# Shaping a nanobody against the UPF0102 protein Plabr_0158

The starting design is a 120-residue nanobody directed at Plabr_0158, a UPF0102 protein from Planctomycetota. All structures and outcomes here come from a structural model and are plausible but untested predictions.

Target sequence: MAPRWLRWPFGLLRPESSTGARGEKHAARYLRRLGLKIIGRNVHNRFGELDIVACDRDSIIFVEVRTRSSTRRGTPAETIGPAKQRTLSRAALSYLKSHGLLDRPARFDVITIVWDESGQPADFKHIENAFSPGE

Starting nanobody, numbered sequentially along the chain: QVQLQESGGGLVQAGGSLRLSCAASGSDFSSYDYGWYRQAPGKQRELVAHSGAFGNIKYADSVKGRFTISRDNAKNTVYLQMNSLKPEDTAVYYCNAAPVRIGDDDTEYWGQGTQVTVSS

The two are predicted to dock like this:
């Protein structure tokens, strides 16, 4: 796939500059440092988007990344509401089915990241097992 | 560019303690994630402890309650206090640094390693 900056404006990618994109990059590096293998990022299917798909020896771990700059009001929500959980669960189950992984244990984790006004690290949380697909 | 120098390894009896130090130079110390990794002969390198620039700390399950990672910003040094050492903790221990600033590249920096040997 062409680099993001090559497809902007129409058909060229813009440089990756959003707080969300930086947060996902940092989250992916963090997960790899913990020993997890990243097997998917920004995976789309008919039910929605999965931010990060990771695995350990046994489990598939879907990671929702929430990011905020401190120049915005509030901190990222650490919990995922029922409607969003249903959407993510459908997307995750579709992913598991299409990749032959339905027999593997699966869970959702949440990572929240806050950058301060100067772009420095302000807050980071990793909430393991926030919910399971199909619950 | 970051340079990392580990020290404090050695031979110790099971149940003993060691403190590893990682002196960092060449960059803004507080803007990095730091970690201690270890590698035993014939095994893959594994994370032991993570000290994130956000103040987040994570330990491998095998060392929780026994090891403590900390920072001294005045000395630009990261520590790993290792208590209640076991023979299975025997490995080369490596310090690692990864930048976290907005716009950072993916470059990680590694020290040369320090040997820890725990005799039974």
């Amino acid at each position: 796939m062409a680099p993001r900056w090559l497809r902007w404006p129409f058909g060229l990618l813009r440089p990756e500059s959003s707080t969300g994109a930086r947060g996902e990059k940092h989250a992916a590096r963090y997960l790899r440092r913990l020993g997890l293998k990243i097997i998917g990022r920004n995976v789309h299917n008919r039910f929605g988007e999965l931010d990060i798909v990771a695995c350990d020896r046994d489990s598939i771990i879907f990671v929702e990344v929430r990011t905020r700059s401190s120049t915005r009001r509030g901190t990222p929500a650490e919990t995922i509401g029922p409607a969003k959980q249903r959407t993510l669960s459908r997307a995750a189950l579709s992913y598991l089915k299409s990749h032959g992984l339905l027999d593997r244990p699966a869970r959702f984790d949440v990572i929240t990241i806050v950058w301060d006004e100067s772009g420095q690290p302000a807050d980071f949380k990793h909430i393991e097992n926030a919910f399971s697909p199909g619950e | 560019q970051v340079q990392l120098q580990e020290s404090g390894g050695g031979l110790v009896q099971a149940g003993g303690s060691l403190r590893l130090s990682c002196a960092a130079s060449g960059s803004d110390f507080s803007s990095y994630d730091y970690g201690w990794y270890r590698q035993a002969p014939g095994k893959q390198r594994e994370l032991v402890a993570h000290s994130g620039a956000f103040g987040n700390i994570k330990y491998a399950d095998s060392v929780k309650g026994r090891f403590t990672i900390s920072r001294d910003n005045a000395k630009n040094t990261v520590y790993l206090q290792m208590n209640s050492l076991k023979p299975e903790d025997t490995a080369v221990y490596y310090c690692n640094a990864a930048p976290v600033r907005i716009g950072d590249d993916d470059t990680e920096y590694w020290g040369q390693g320090t040997q820890v040997t725990v005799s039974s």

The nanobody spans a target helix and a neighboring pair of strands. Its CDR2 residue Phe54 nestles among the target's His26, Ile113, Trp115 and Pro121 through Phe124, with CDR3 residues Val100 and Ile102 packed alongside. On the helix, the binder's His50 and Asn96 hydrogen-bond to Arg33, while its Asp106 and Glu108 form salt bridges with basic side chains. Every swap below is in the nanobody.

## Variant 1

Ala53→Val, Asn56→Arg and Ile102→Val together make a far poorer predicted binder. The original residues touch the target's Pro121, Phe124 and Arg22/Trp115/Gly119 patch, respectively. The model cannot place the variant reliably, so the responsible swap is unclear.

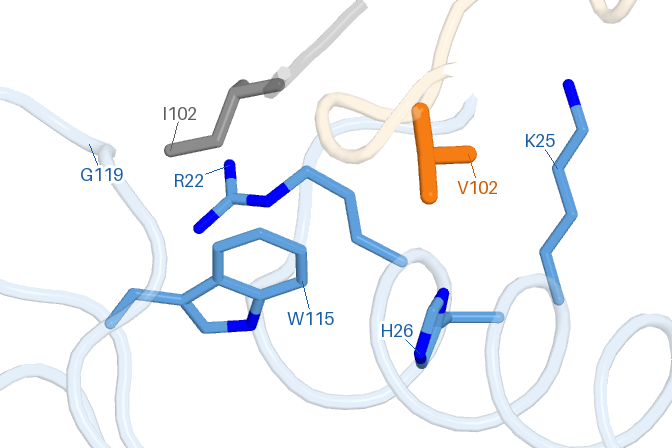
Ile102→Val is overlaid on the earlier pose near target Arg22, Trp115 and Gly119, with the old side chain gray, the new one orange and target residues blue. Dashes in these pictures mark polar contacts in a single prediction; the text goes by what most predictions agree on, which may be fewer bonds.

## Variant 2

With Ala53→Ser alone, predicted affinity is much lower. The alanine methyl rests against the target's Pro121, and with serine no dependable pose emerges. This snug, nonpolar spot probably has little room for an added hydroxyl and no partner for it.

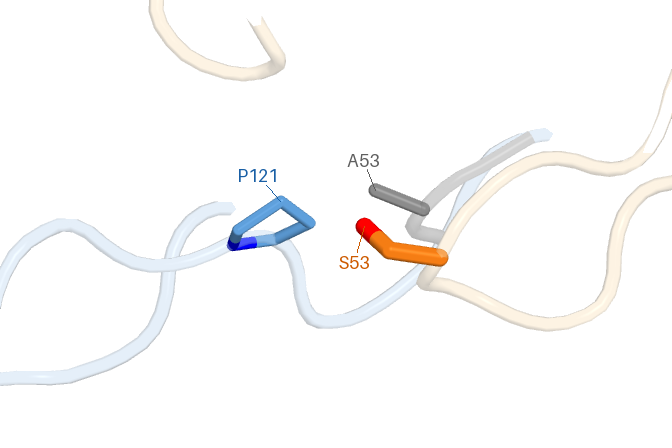
Ala53→Ser is overlaid on the earlier pose beside target Pro121.

## Variant 3

Asp105→Glu with Asp106→Trp is expected to reduce affinity sharply. In CDR3, Asp105 has no consistent partner, whereas Asp106 pairs with the target's Lys25 and Arg29. Tryptophan cannot form those salt bridges, which may be why the complex becomes uncertain.

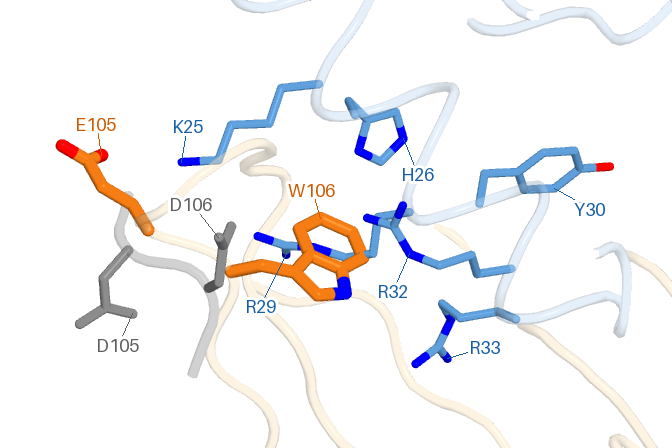
Asp106→Trp and Asp105→Glu are overlaid on the earlier pose near target Lys25, Arg29 and Arg33.

## Variant 4

Computed binding goes down steeply with Val100→Asn, Arg101→Lys and Asp104→Glu, leaving no trustworthy pose. Arg101 only grazes the target's Gln120, and Asp104 makes a backbone hydrogen bond to Lys25. Val100 packs against His26, Trp115 and Pro121, so a polar amide among those rings is my main suspect.

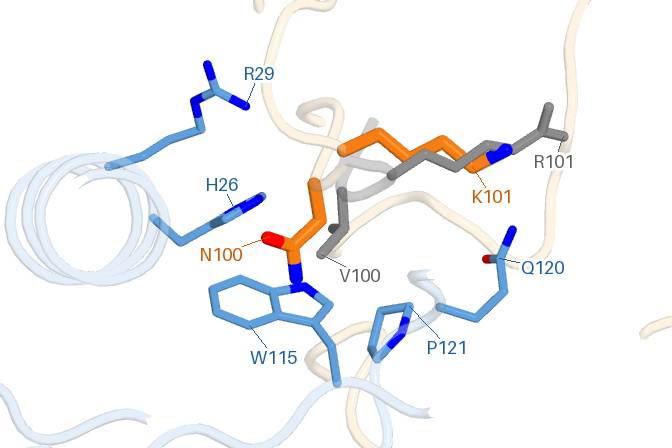
Val100→Asn and Arg101→Lys are shown with target His26, Trp115, Gln120 and Pro121.

## Variant 5

Gly35→Asp and Ile102→Trp give a much poorer predicted binder. Gly35, in CDR1, just brushes the target's Arg33, while Ile102 lies against Arg22, Trp115 and Gly119. Both swaps add bulk, so crowding is possible, but there is no reliable structure to check.

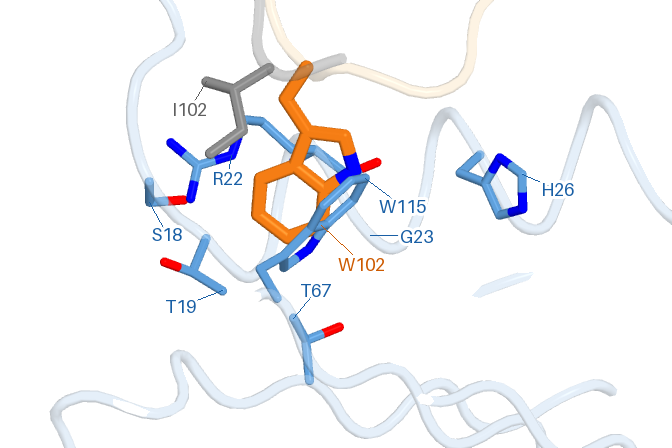
Ile102→Trp is overlaid on the earlier pose near target Arg22, His26 and Trp115.

## Variant 6

Predicted affinity is far lower with Ser31→Ala, Asn56→Gly and Arg101→Ser, and the docking becomes uncertain. Ser31 and Arg101 only skim the target's Gln120. Asn56 packs against Phe124, and glycine might both remove that contact and loosen CDR2.

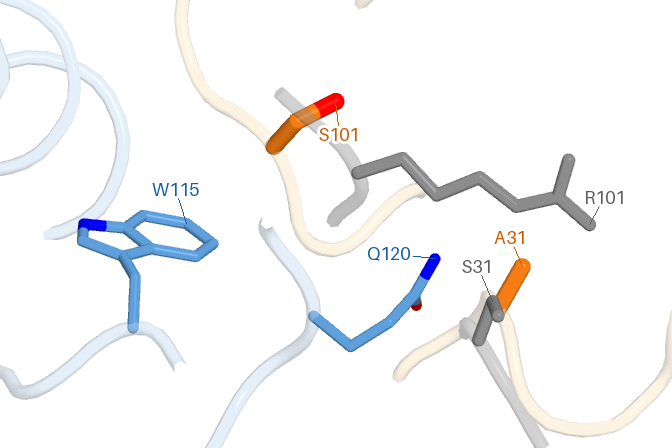
Arg101→Ser and Ser31→Ala are overlaid on the earlier pose near target Trp115 and Gln120.

## Variant 7

His50→Asn, Asp104→Arg and Asp105→Thr are expected to reduce affinity greatly, and no convincing complex forms. His50 packs against the target's Tyr30 and Arg33 and hydrogen-bonds to the latter, a fit that asparagine may not reproduce. The CDR3 swaps also make the loop more positive beside a basic helix, another possible cost.

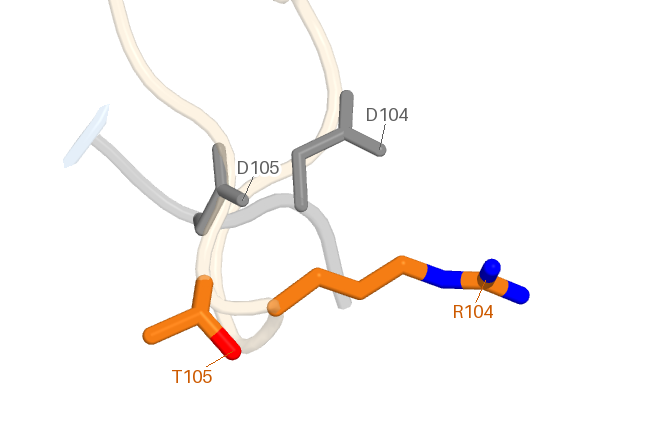
Asp104→Arg and Asp105→Thr are overlaid on the earlier pose, with no target residue close enough to draw.

## Variant 8

With Asp33→Ser, Asp104→Val and Asp106→Glu, computed binding goes down markedly. Asp33 lightly touches the target's His26 and Arg33, and the other aspartates engage Lys25, with Asp106 also reaching Arg29. Lost negative charge or an altered salt-bridge geometry could matter, though the model offers no firm pose to distinguish them.

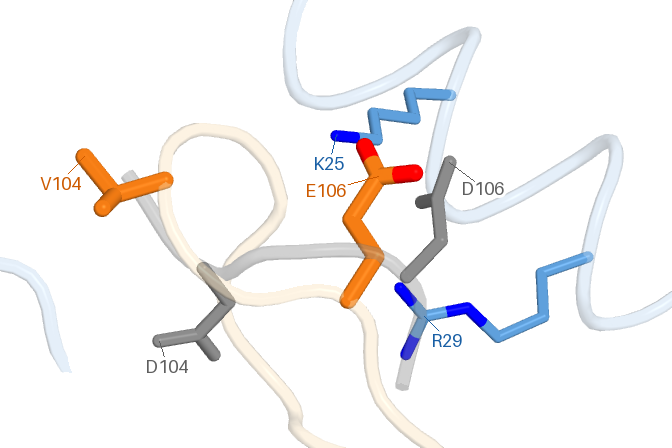
Asp106→Glu and Asp104→Val are overlaid on the earlier pose beside target Lys25 and Arg29.

## Variant 9

His50→Asp plus Asn56→Ile yields a far poorer predicted binder, without a settled pose. On paper, aspartate suits the target's Arg33 and isoleucine suits its Phe124. The original shapes, perhaps especially the histidine ring against Tyr30, may count for more than such simple pairing.

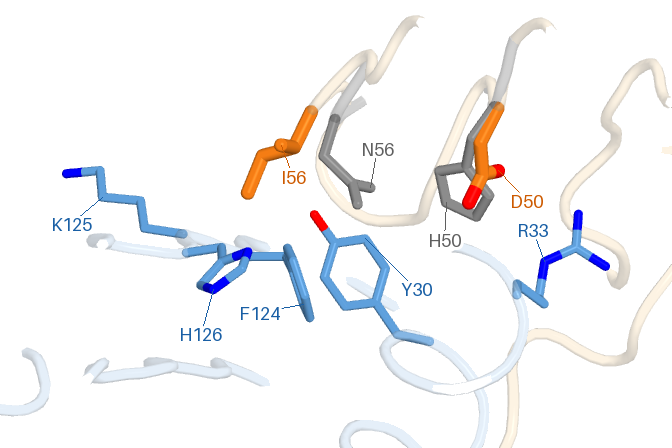
His50→Asp and Asn56→Ile are overlaid on the earlier pose near target Tyr30, Arg33 and Phe124.

## Variant 10

Ala98→Val, Ile102→Gly and Asp105→Glu are expected to enhance affinity, and this variant becomes the working design. Val98 keeps the packing against the target's Arg29 with a larger side chain. Glu105 now lies against Lys25 and makes a backbone hydrogen bond to Arg29.

Meanwhile, Gly102 retains only a faint touch on Arg22, and the binder's Glu108 loses its salt bridge to Arg33. Neither original contact is indispensable, then. Glycine may let CDR3 settle more comfortably along the helix, but no single swap can be credited.

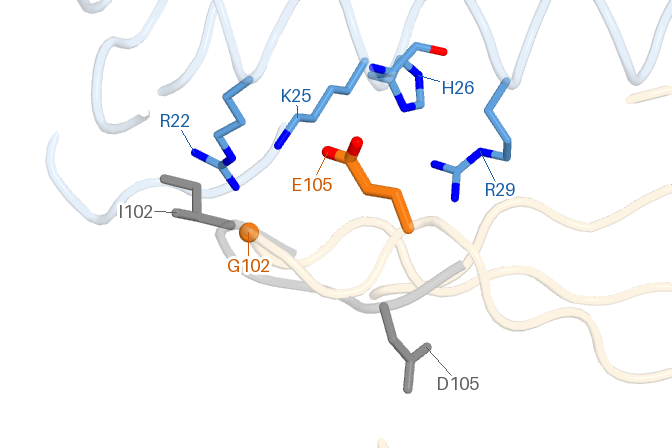
Asp105→Glu and Ile102→Gly are shown near target Arg22, Lys25 and Arg29, with the old binder overlaid on the new pose.

## Variant 11

Predicted affinity is higher with Ser31→Thr, which joins the working design. Both side chains merely brush the target's Gln120 from CDR1, so the contacts do not explain the gain.

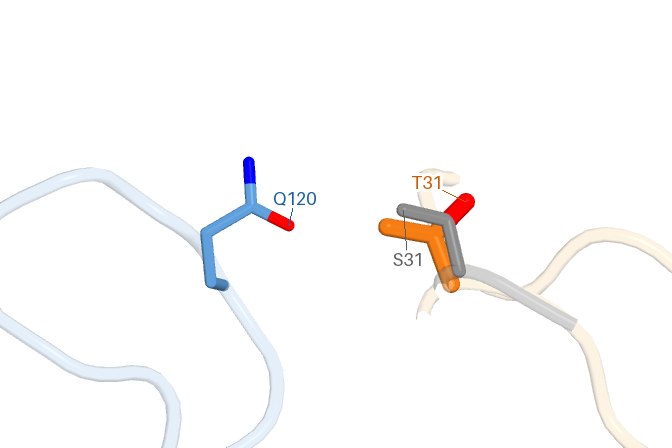
Ser31→Thr is shown beside target Gln120.

## Variant 12

Phe54→Tyr, Asp104→Thr and Glu105→Trp leave computed binding about unchanged, so the working design stays. The nanobody shifts. Tyr54 hydrogen-bonds to the backbone of the target's Pro121 and still packs along Pro121–Asp123, but gives up His26, Ile113, Trp115 and Phe124. Thr104 has no stable partner, while Trp105 packs against His26 and makes a backbone hydrogen bond to Arg29.

Elsewhere, the binder's His50 trades Arg33 for Leu34, its Ala53 leaves Pro121, and its Asp33 and Tyr37 engage Arg33. Gains and losses appear to cancel.

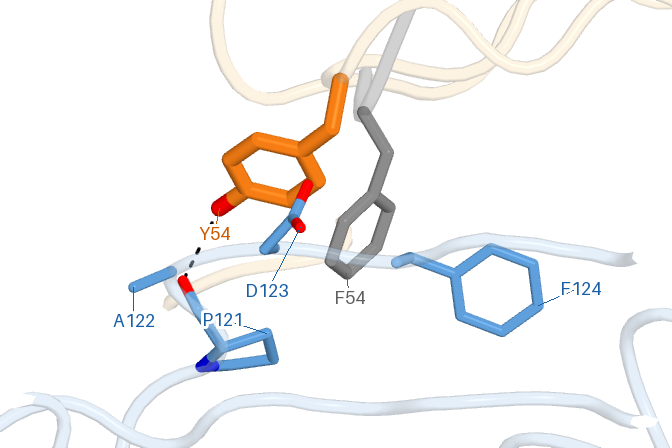
Phe54→Tyr is shown near target Pro121 through Phe124, with the old binder overlaid on the new pose.

## Variant 13

His50→Tyr with Phe54→Val makes a much poorer predicted binder that the model cannot dock with any certainty. Valine is probably too small for the target's Ile113/Trp115/Phe124 pocket, and tyrosine may crowd the histidine's place against Tyr30 and Arg33.

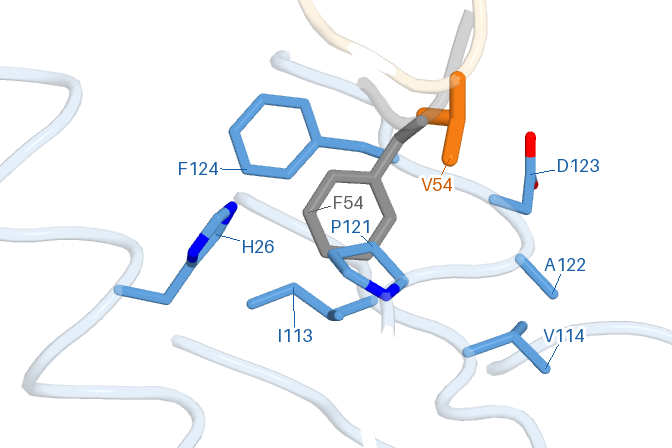
Phe54→Val is shown with target His26, Ile113, Pro121 and Phe124.

## Variant 14

Gly35→Ser and Phe54→Leu are expected to reduce affinity severely, and the pose is unresolved. Leucine remains hydrophobic but lacks the flat ring that fits among the target's Ile113, Trp115 and Phe124. Serine adds a side chain near Arg33 where there was none, so either swap could be responsible.

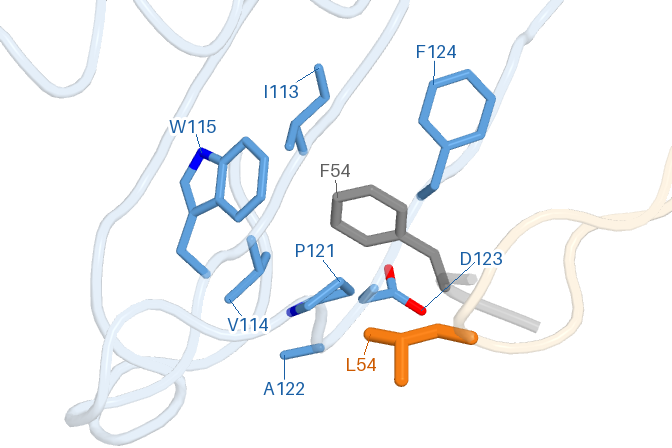
Phe54→Leu is overlaid on the earlier pose near target Ile113, Trp115 and Phe124.

## Variant 15

Computed binding goes up with Arg101→Thr and Glu105→Pro, and both enter the working design. Arg101 only grazed the target's Arg22 and Gln120, whereas the compact threonine packs against Gln120 and Pro121. Glu105 had only slight contact with Lys25 and Arg29 in the preceding working design, while Pro105 makes a backbone hydrogen bond to Arg29. Closer packing, less charge repulsion and a stiffer loop could all contribute.

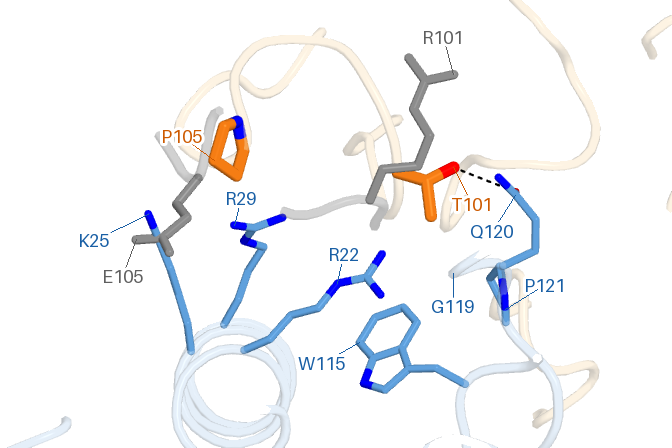
Arg101→Thr and Glu105→Pro are shown with target Arg22, Arg29, Gln120 and Pro121.

## Variant 16

With His50→Glu, Asn56→Trp and Pro105→Glu, predicted affinity is far lower. The new contacts look attractive: Glu50 forms salt bridges with the target's Arg29 and Arg33, and Trp56 hydrogen-bonds to His26 while packing along the helix. Glu105 makes its backbone hydrogen bond to Lys25 instead of Arg29.

However, the nanobody moves. Position 56 leaves Phe124, and the binder's Leu47, Ala53 and Phe54 lose Leu34, Pro121 and Ala122, respectively. The added contacts apparently cannot make up for the original fit.

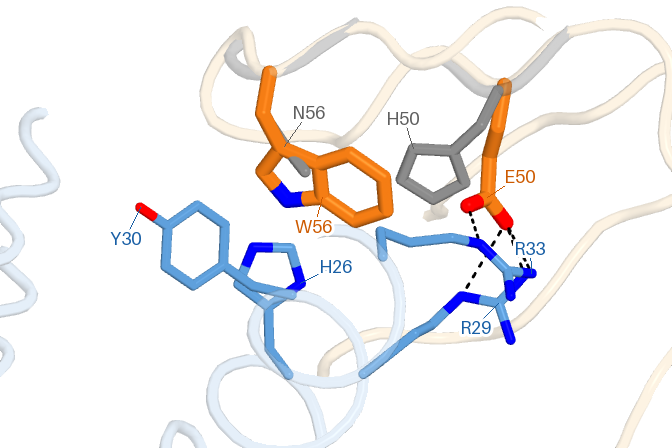
Asn56→Trp and His50→Glu are shown near target His26, Arg29, Tyr30 and Arg33, with the old binder overlaid on the new pose.

## Variant 17

Asn56→Asp with Thr101→Ile gives a poorer predicted binder. Asp56 still packs against the target's Phe124, and Ile101 against Gln120 and Pro121, so the contacts offer no explanation. A charge beside an aromatic face or a lost hydroxyl might be the cost.

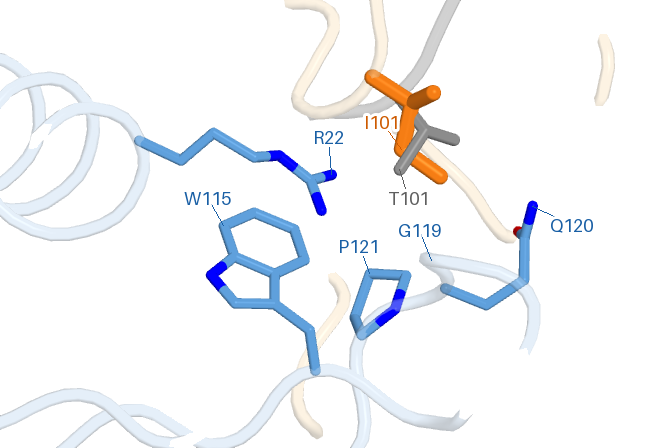
Thr101→Ile is shown with target Trp115, Gln120 and Pro121.

## What this target wants

The best design is variant 15, which carries Ser31→Thr, Ala98→Val, Arg101→Thr, Ile102→Gly and Asp105→Pro relative to the start. Its predicted affinity is much higher, although the modelled interface is only moderately certain.

Final sequence: QVQLQESGGGLVQAGGSLRLSCAASGSDFSTYDYGWYRQAPGKQRELVAHSGAFGNIKYADSVKGRFTISRDNAKNTVYLQMNSLKPEDTAVYYCNAVPVTGGDPDTEYWGQGTQVTVSS

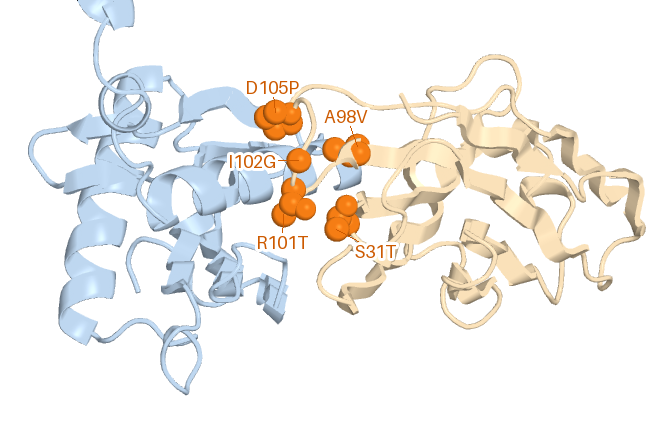
The final complex is shown with the target pale blue, the binder pale orange and side chains that differ from the start as orange spheres.

The predictions favor preserving the CDR2 core: an aromatic Phe54 in the pocket around the target's Trp115 and Phe124, a small nonpolar Ala53 against Pro121, neutral Asn56 against Phe124, and His50 against Tyr30 and Arg33. The binder's Leu47 and Lys58 cover the target's Leu34, and Lys58 also pairs with Glu128.

In CDR3, they favor compact side chains, with Val98 against the target's Arg29, hydrophobic Val100 against Trp115, Thr101 at Gln120 and Pro121, and glycine at 102. Asn96 hydrogen-bonds to Arg33, while Pro99 and Pro105 hold Arg29 through backbone hydrogen bonds. Threonine is preferred at CDR1 position 31.

The clearest thing to avoid is serine at 53. Evidence from combined swaps also argues against aliphatic residues at 54 and against replacing Gly35, His50, Asn56, Val100 or Asp106. Extra salt bridges are no assurance of better predicted binding when they come with a displaced CDR2.